# Substitutions in a nanobody against the toxin RelE

The target was the addiction module toxin RelE from the Microgenomates group: MFRISISPEAKSQLKSIKKRHQNAIKIVIDDLKENPYLGKPLGRELTGKYSYRVGIYRIIYKINKKDKTVQILTAGHRSSVYN

The starting binder was a 126-residue nanobody: DVQLVESGGGLVQAGGSLRLSCAASGFTFSTAIMYWGRQAPGKGREWVSGISSSGGSTAYASSVKGRFTISRDNAKNTLYLQMNNLKPEDTALYYCVKVDPRSGSYGDPNNPYDYWGQGTQVTVSS

Co-folded model of the target and the binder:
Amino acid sequence: MFRISISPEAKSQLKSIKKRHQNAIKIVIDDLKENPYLGKPLGRELTGKYSYRVGIYRIIYKINKKDKTVQILTAGHRSSVYN
Amino acid sequence: DVQLVESGGGLVQAGGSLRLSCAASGFTFSTAIMYWGRQAPGKGREWVSGISSSGGSTAYASSVKGRFTISRDNAKNTLYLQMNNLKPEDTALYYCVKVDPRSGSYGDPNNPYDYWGQGTQVTVSS
Repeated sequence: MFRISISPEAKSQLKSIKKRHQNAIKIVIDDLKENPYLGKPLGRELTGKYSYRVGIYRIIYKINKKDKTVQILTAGHRSSVYN
Repeated sequence: DVQLVESGGGLVQAGGSLRLSCAASGFTFSTAIMYWGRQAPGKGREWVSGISSSGGSTAYASSVKGRFTISRDNAKNTLYLQMNNLKPEDTALYYCVKVDPRSGSYGDPNNPYDYWGQGTQVTVSS
């Protein structure tokens, strides 16, 4: 089982989200502990990162295989974080 | 083959309760994120409630929060939805949905990779 690490930016973004959406994001995070490869691998300047959509929100994360840690980098509205 | 067979629907008076069940086969149920969707006549598909593969985390649409409870029994490969205090606007065909791990997505009822059962009808009369 992988550990979860949440960046300061992601913590701030999660606090700004309504609780029902925080709970939907927790569903995905629970499953990432068991299988961190559930997200889509990203390309170009984001190579090495993964994305998982949760309704109108998006989790961006990295996988540290040696430390067995999933590092949550951002968790924000999918339309406002990226262009 | 993935099979999802819903049951427990029916006709009920407003304020009443129903329990839906979904018998799952053809995949490893204990590793899948599951949810209930519904579709009212002439409306689009709606995400209702979801549950993590272990059952440790749940979420609900605002329209059903406090009235519906999602649960799962991984030993029996079964997903449940307890529906209390039913309202006429809850009338819909209710679907058991398996999230496909290839999609990298959760909670989008239009995701073509997710598997939907045949549905069970819930009709709430006033």

The site on RelE combined a helix face, including Ala24, Ile27, Val28, Asp30 and Asp31, with a strand carrying Tyr52 and Arg53. The binder's CDR1 and CDR2 loops met the helix, while CDR3 lay along the strand and reached across to the helix as well.

All structures and outcomes were computed rather than measured, with each effect judged by comparing predicted interfaces. Each design was built on the best one so far, the current lead, which was initially the starting binder.

## Design 1: I33R/S57V

The binder's Ile33, in CDR1, rested against target Ile27 and Asp31. Its Ser57, in CDR2, met target Ile27 and hydrogen-bonded to Asp30. With I33R/S57V, predicted binding deteriorated.

No reliable pose emerged. Arginine may suit the nonpolar contact poorly, and valine lacks serine's hydroxyl, so either could have been responsible.

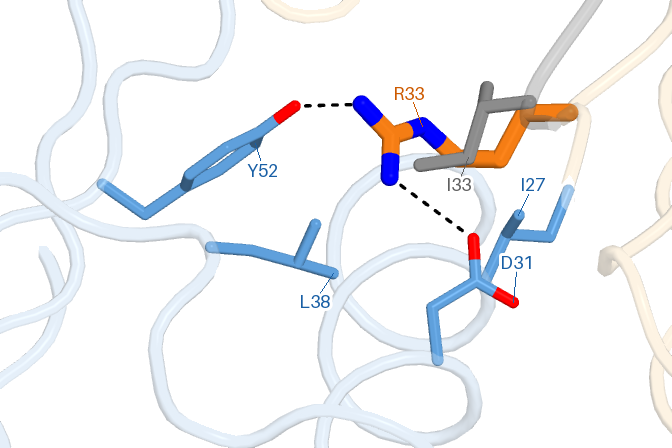
I33R beside target Ile27, Asp31, Leu38 and Tyr52, with the old side chain gray, the new one orange and target residues blue. Each close-up shows one of several predicted models, with close polar atoms joined by dashes; the description keeps to bonds found in a majority of the models.

## Design 2: G50F/P101V

Gly50 in CDR2 grazed target Ile27, and Pro101 in CDR3 grazed target Leu38. The G50F/P101V variant was predicted to engage RelE far less strongly than the current lead.

Its placement was uncertain. A phenyl ring may have crowded the helix, or losing proline may have loosened CDR3.

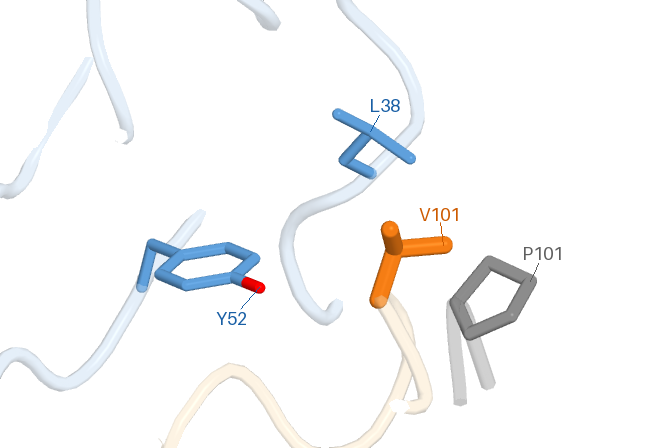
P101V laid onto the earlier pose, near target Leu38 and Tyr52.

## Design 3: S53D

Ser53 in CDR2 hydrogen-bonded to target Asp31 through both backbone and side chain. S53D made the nanobody a much worse binder in the prediction.

The complex could not be modelled with confidence. The likely cause was repulsion, since a negative carboxylate replaced a hydrogen-bond donor beside an acidic residue.

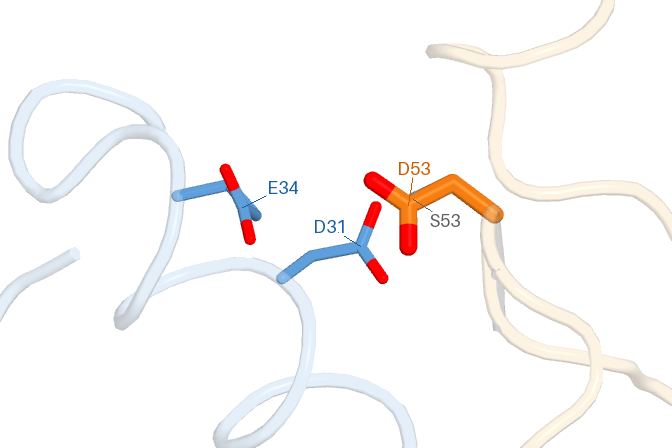
S53D laid onto the earlier pose, near target Asp31 and Glu34.

## Design 4: G50F/S54A

In CDR2, Gly50 and Ser54 made only glancing contact with target Ile27 and Asp30, respectively. The computed effect of G50F/S54A was a large drop in engagement.

There was no dependable pose. Sharing G50F with design 2 cast suspicion on the added bulk, though that substitution was not tested alone.

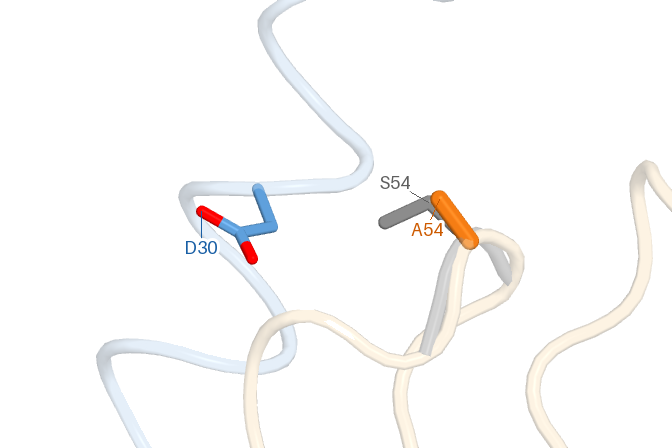
S54A laid onto the earlier pose, near target Asp30.

## Design 5: S52M

Ser52 in CDR2 sat against target Ile27. With S52M, predicted binding deteriorated sharply.

The binder found no convincing position. Serine probably fitted a tight space against the helix that could not accept the longer methionine.

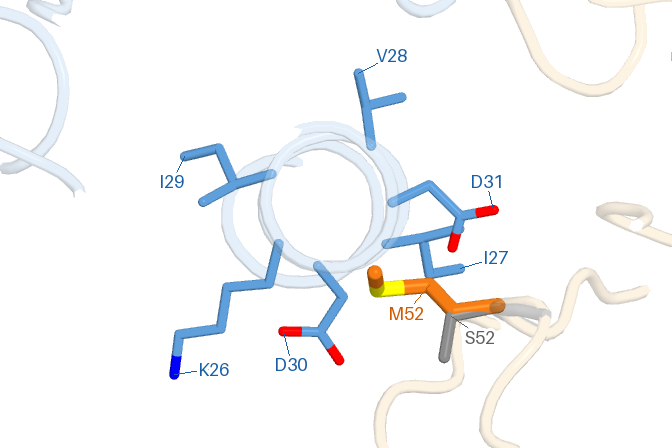
S52M laid onto the earlier pose, beside target residues Lys26 through Asp31.

## Design 6: T58N/Y106S

Thr58 in CDR2 brushed target Asn23 and Ile27. Tyr106 in CDR3 nestled against target Ile27, Val28 and Tyr52, and its backbone hydrogen-bonded to those of Arg53 and Gly55. The T58N/Y106S variant was expected to engage RelE far less strongly than the current lead.

The pose was unresolved. Serine would leave the nonpolar patch largely uncovered, a plausible cause, although T58N may have contributed.

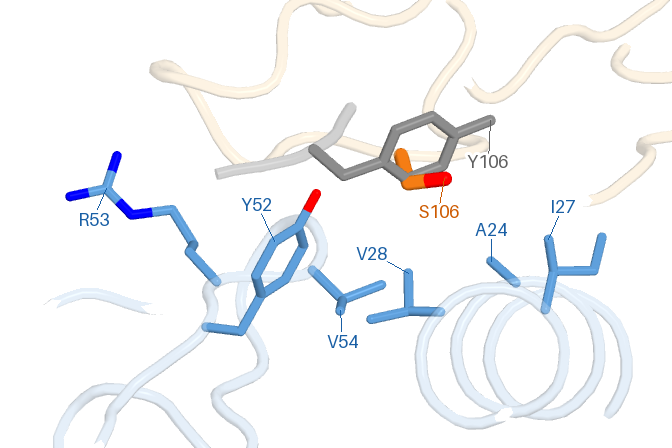
Y106S with target Ala24, Ile27, Val28, Tyr52, Arg53 and Val54.

## Design 7: I51F/S53Q

In CDR2, Ile51 skimmed target Ile27, while Ser53 hydrogen-bonded to target Asp31. I51F/S53Q made little difference to predicted binding and was not kept.

Binder Phe51 stayed peripheral, and Gln53 retained only the backbone bond. Nearby packing rearranged, with binder Trp47 reaching target Asn23 and Ala24 as other contacts lapsed. Tolerance of neutral glutamine suggested that charge had been the trouble with S53D.

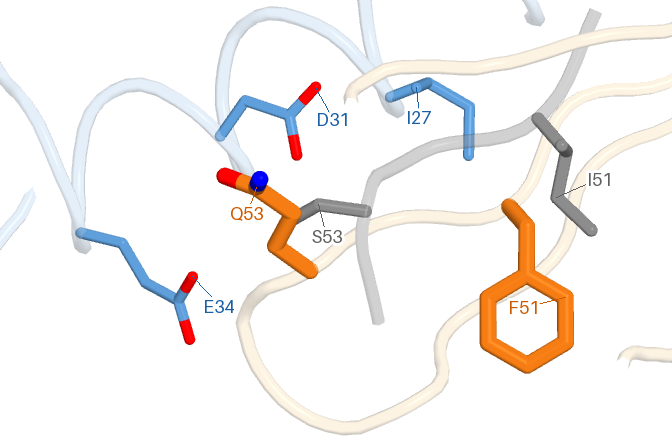
I51F/S53Q with target Ile27, Asp31 and Glu34.

## Design 8: A59G

Ala59 in CDR2 lay against target Asn23 and Ala24. The modelled effect of A59G was reduced engagement relative to the current lead.

Glycine only brushed target Asn23 and Ile27, and binder Ser62 lost its hydrogen bond to target Arg20. New contacts by binder Trp47 and Ser57 apparently could not make up for the missing methyl group.

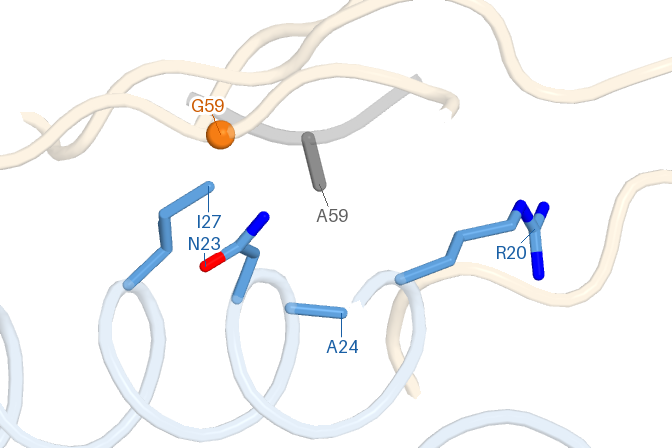
A59G with target Arg20, Asn23, Ala24 and Ile27.

## Design 9: G107M

Gly107 in CDR3 had no consistent contact with RelE. With G107M, predicted binding improved, and this design became the current lead.

Methionine reached target Arg20, His21, Ala24 and Val54. Its flexible, nonpolar chain probably filled unused space between helix and strand. That seemed to outweigh losing binder Ser62's hydrogen bond to target Arg20 and binder Tyr106's contact with target Tyr52.

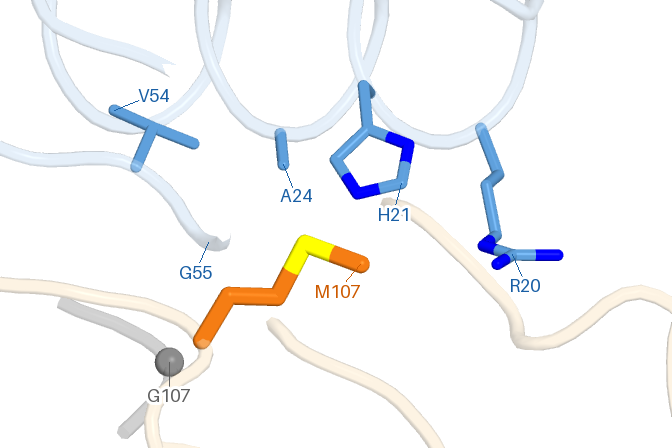
G107M with target Arg20, His21, Ala24, Val54 and Gly55.

## Design 10: V99L

Val99 in CDR3 lightly touched target Tyr52. The V99L variant was predicted to engage RelE far less strongly than the current lead.

Leucine made the same faint contact, so the contacts did not explain the loss.

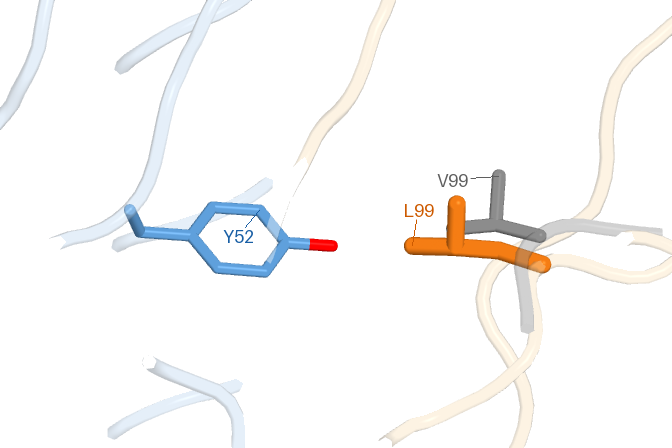
V99L beside target Tyr52.

## Design 11: G50I/S103D

Gly50 in CDR2 just reached target Ile27, and Ser103 in CDR3 grazed target Lys40. G50I/S103D made modelled binding much worse.

No trustworthy pose resulted. Aspartate might have complemented the lysine, so crowding at binder position 50 was again the more natural suspect, though unproven.

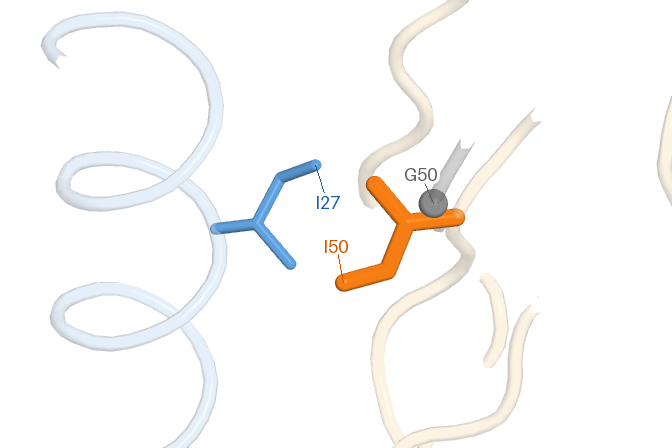
G50I beside target Ile27.

## Design 12: I33R/S105H

The binder's Ile33 leaned on target Ile27 and Asp31, and Ser105 in CDR3 lay against target Arg53. The computed effect of I33R/S105H was greatly reduced engagement.

As with the earlier I33R design, the pose was uncertain. Arginine may have spoiled the helix packing, or histidine may have crowded the strand.

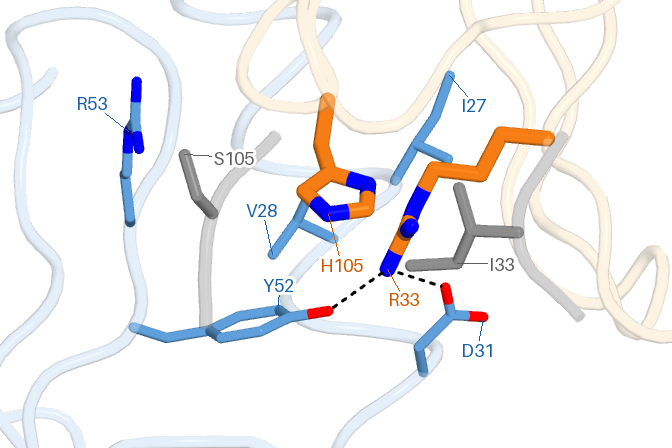
I33R/S105H with target Ile27, Val28, Asp31, Tyr52 and Arg53.

## Design 13: S105G

Here the binder's Ser105, resting on target Arg53, changed alone. With S105G, predicted binding deteriorated steeply.

Glycine only skimmed target Val28, Tyr52 and Arg53. The pose shifted, and binder Ser52, Ser57 and Tyr106 lost contacts with the helix. Added flexibility may have unsettled the stretch of CDR3 that paired with the strand.

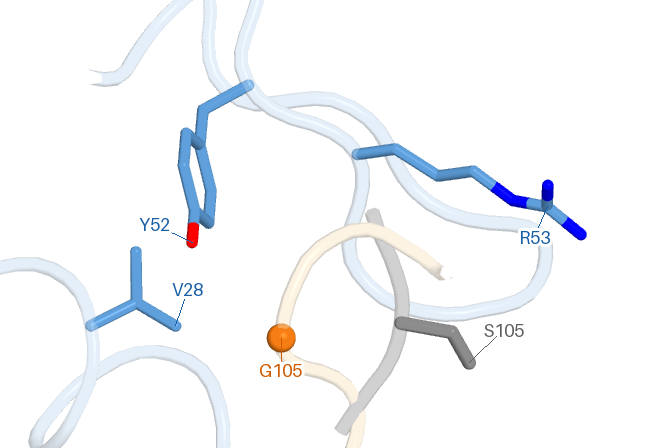
S105G near target Val28, Tyr52 and Arg53, with the old binder laid onto the new pose.

## Design 14: D100G/Y106F

In CDR3, Asp100 had no lasting target contact. Tyr106 covered target Ala24, Ile27 and Val28 and formed backbone hydrogen bonds with Arg53 and Gly55. The D100G/Y106F variant was predicted to engage RelE more strongly than the current lead and replaced it, keeping G107M.

Binder Phe106 preserved those contacts and Gly100 added none, leaving the gain unexplained by contacts. Removing the hydroxyl may have suited the nonpolar patch, or glycine may have relaxed the loop.

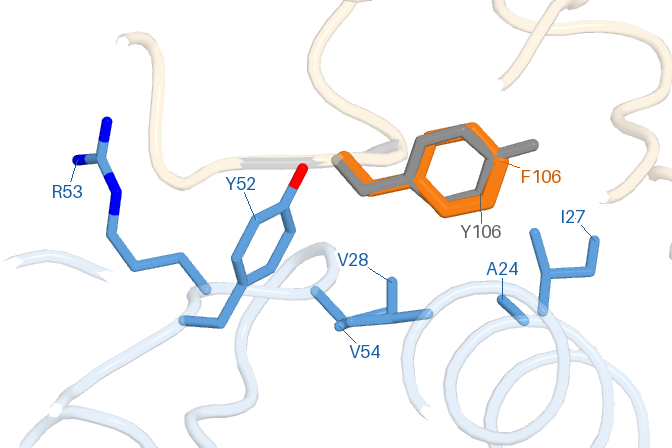
Y106F with target Ala24, Ile27, Val28, Tyr52, Arg53 and Val54.

## Design 15: F29S/P109L

Neither Phe29 in CDR1 nor Pro109 in CDR3 touched RelE consistently. F29S/P109L made the nanobody a better predicted binder, and both substitutions joined the current lead.

The new residues also stayed off the target, and binder Met107 lost contact with target Ala24 and Val54. Any benefit was presumably indirect, perhaps through loop shape, and could not be assigned to either substitution.

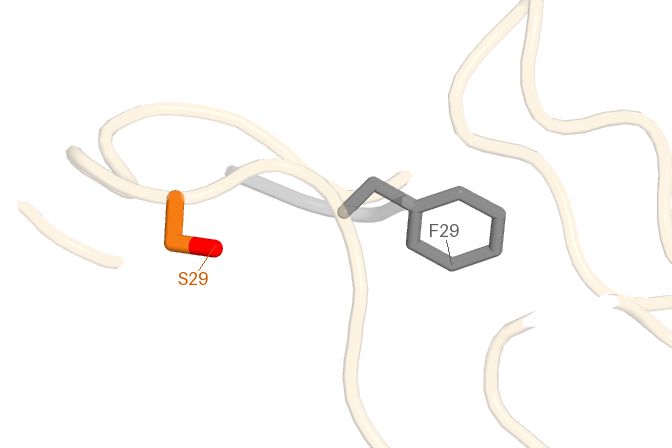
F29S with the old binder laid onto the new pose and no target residue close enough to draw.

## Design 16: G50L/F106Y

The binder's Gly50 grazed target Ile27, while its Phe106 covered target Ala24, Ile27 and Val28 and bonded to the backbone of Arg53 and Gly55. The modelled effect of G50L/F106Y was a large loss of engagement.

In a shifted pose, binder Leu50 pressed on target Ala24 and Ile27, and the restored Tyr106 had no stable target contact. Tyrosine had fitted in earlier leads, so leucine may have displaced it by competing for the same surface.

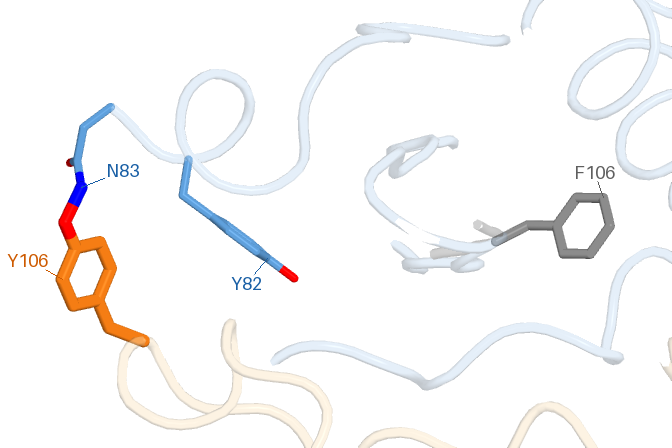
F106Y near target Tyr82 and Asn83, with the old binder laid onto the new pose.

## Design 17: T31P

Thr31 in CDR1 made no regular contact with RelE. With T31P, predicted binding stayed about the same, and the current lead was retained.

Proline also sat away from the target, and the loop apparently tolerated its rigidity.

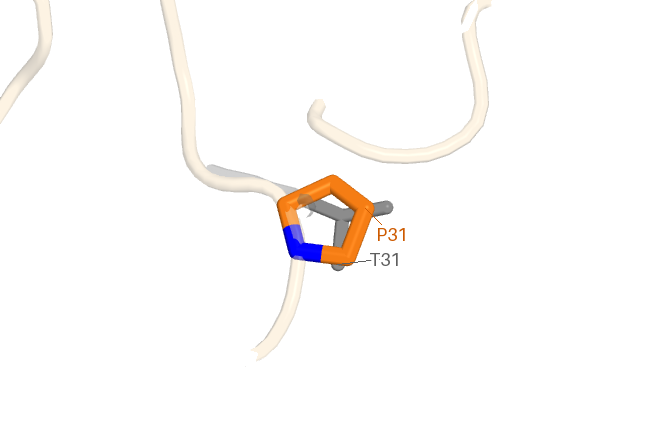
T31P, with no target residue close enough to draw.

## Design 18: F106L

The binder's Phe106 lay over target Ala24, Ile27 and Val28, with backbone bonds to Arg53 and Gly55. The F106L variant was expected to engage RelE about as strongly as the current lead and was not adopted.

Leucine reproduced all these contacts, suggesting that nonpolar bulk mattered more than an aromatic ring.

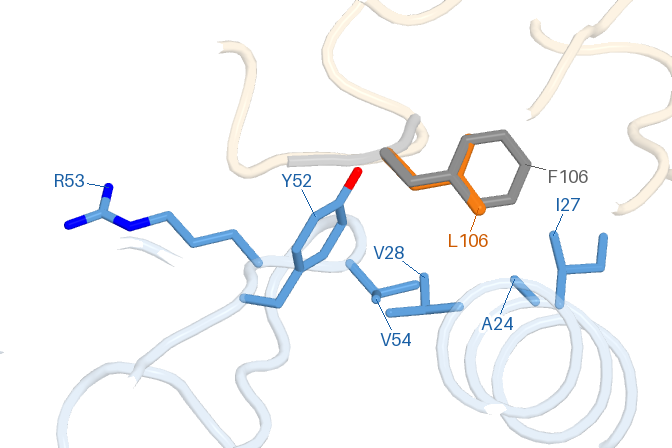
F106L with target Ala24, Ile27, Val28, Tyr52, Arg53 and Val54.

## The final design: F29S/D100G/Y106F/G107M/P109L

Design 15 was the best overall, with predicted binding far better than the starting nanobody's and a confidently modelled interface.

Its sequence was: DVQLVESGGGLVQAGGSLRLSCAASGFTSSTAIMYWGRQAPGKGREWVSGISSSGGSTAYASSVKGRFTISRDNAKNTLYLQMNNLKPEDTALYYCVKVGPRSGSFMDLNNPYDYWGQGTQVTVSS

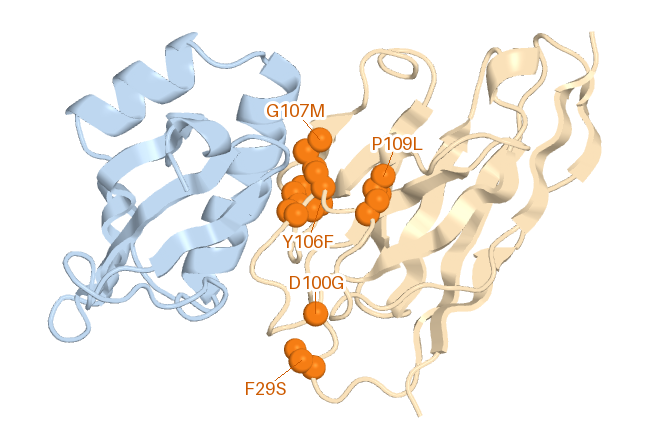
The whole final complex, with the target pale blue, the binder pale orange and side chains that differ from the start as orange spheres.

## What RelE wants from a binder

The predictions favored a CDR3 whose residues 104 to 106 hydrogen-bonded through their backbone to target Tyr52, Arg53 and Gly55, with binder Asp108 forming a salt bridge to that arginine. Phenylalanine or leucine at binder position 106 suited the patch of target Ala24, Ile27 and Val28. Methionine at 107, which ended up against target His21, was the only substitution to improve predicted binding on its own.

Along the helix, the favored binder kept nonpolar Ile33, compact Ser52 and Ala59, and neutral hydrogen-bond donors at 53 and 57 facing target Asp31 and Asp30.

The predictions argued against a negative charge at binder position 53, a long side chain at 52, leucine at 99 and glycine at 59 or 105. Bulk at 50, arginine at 33 and serine at 106 also looked unfavorable, although each appeared only alongside another substitution.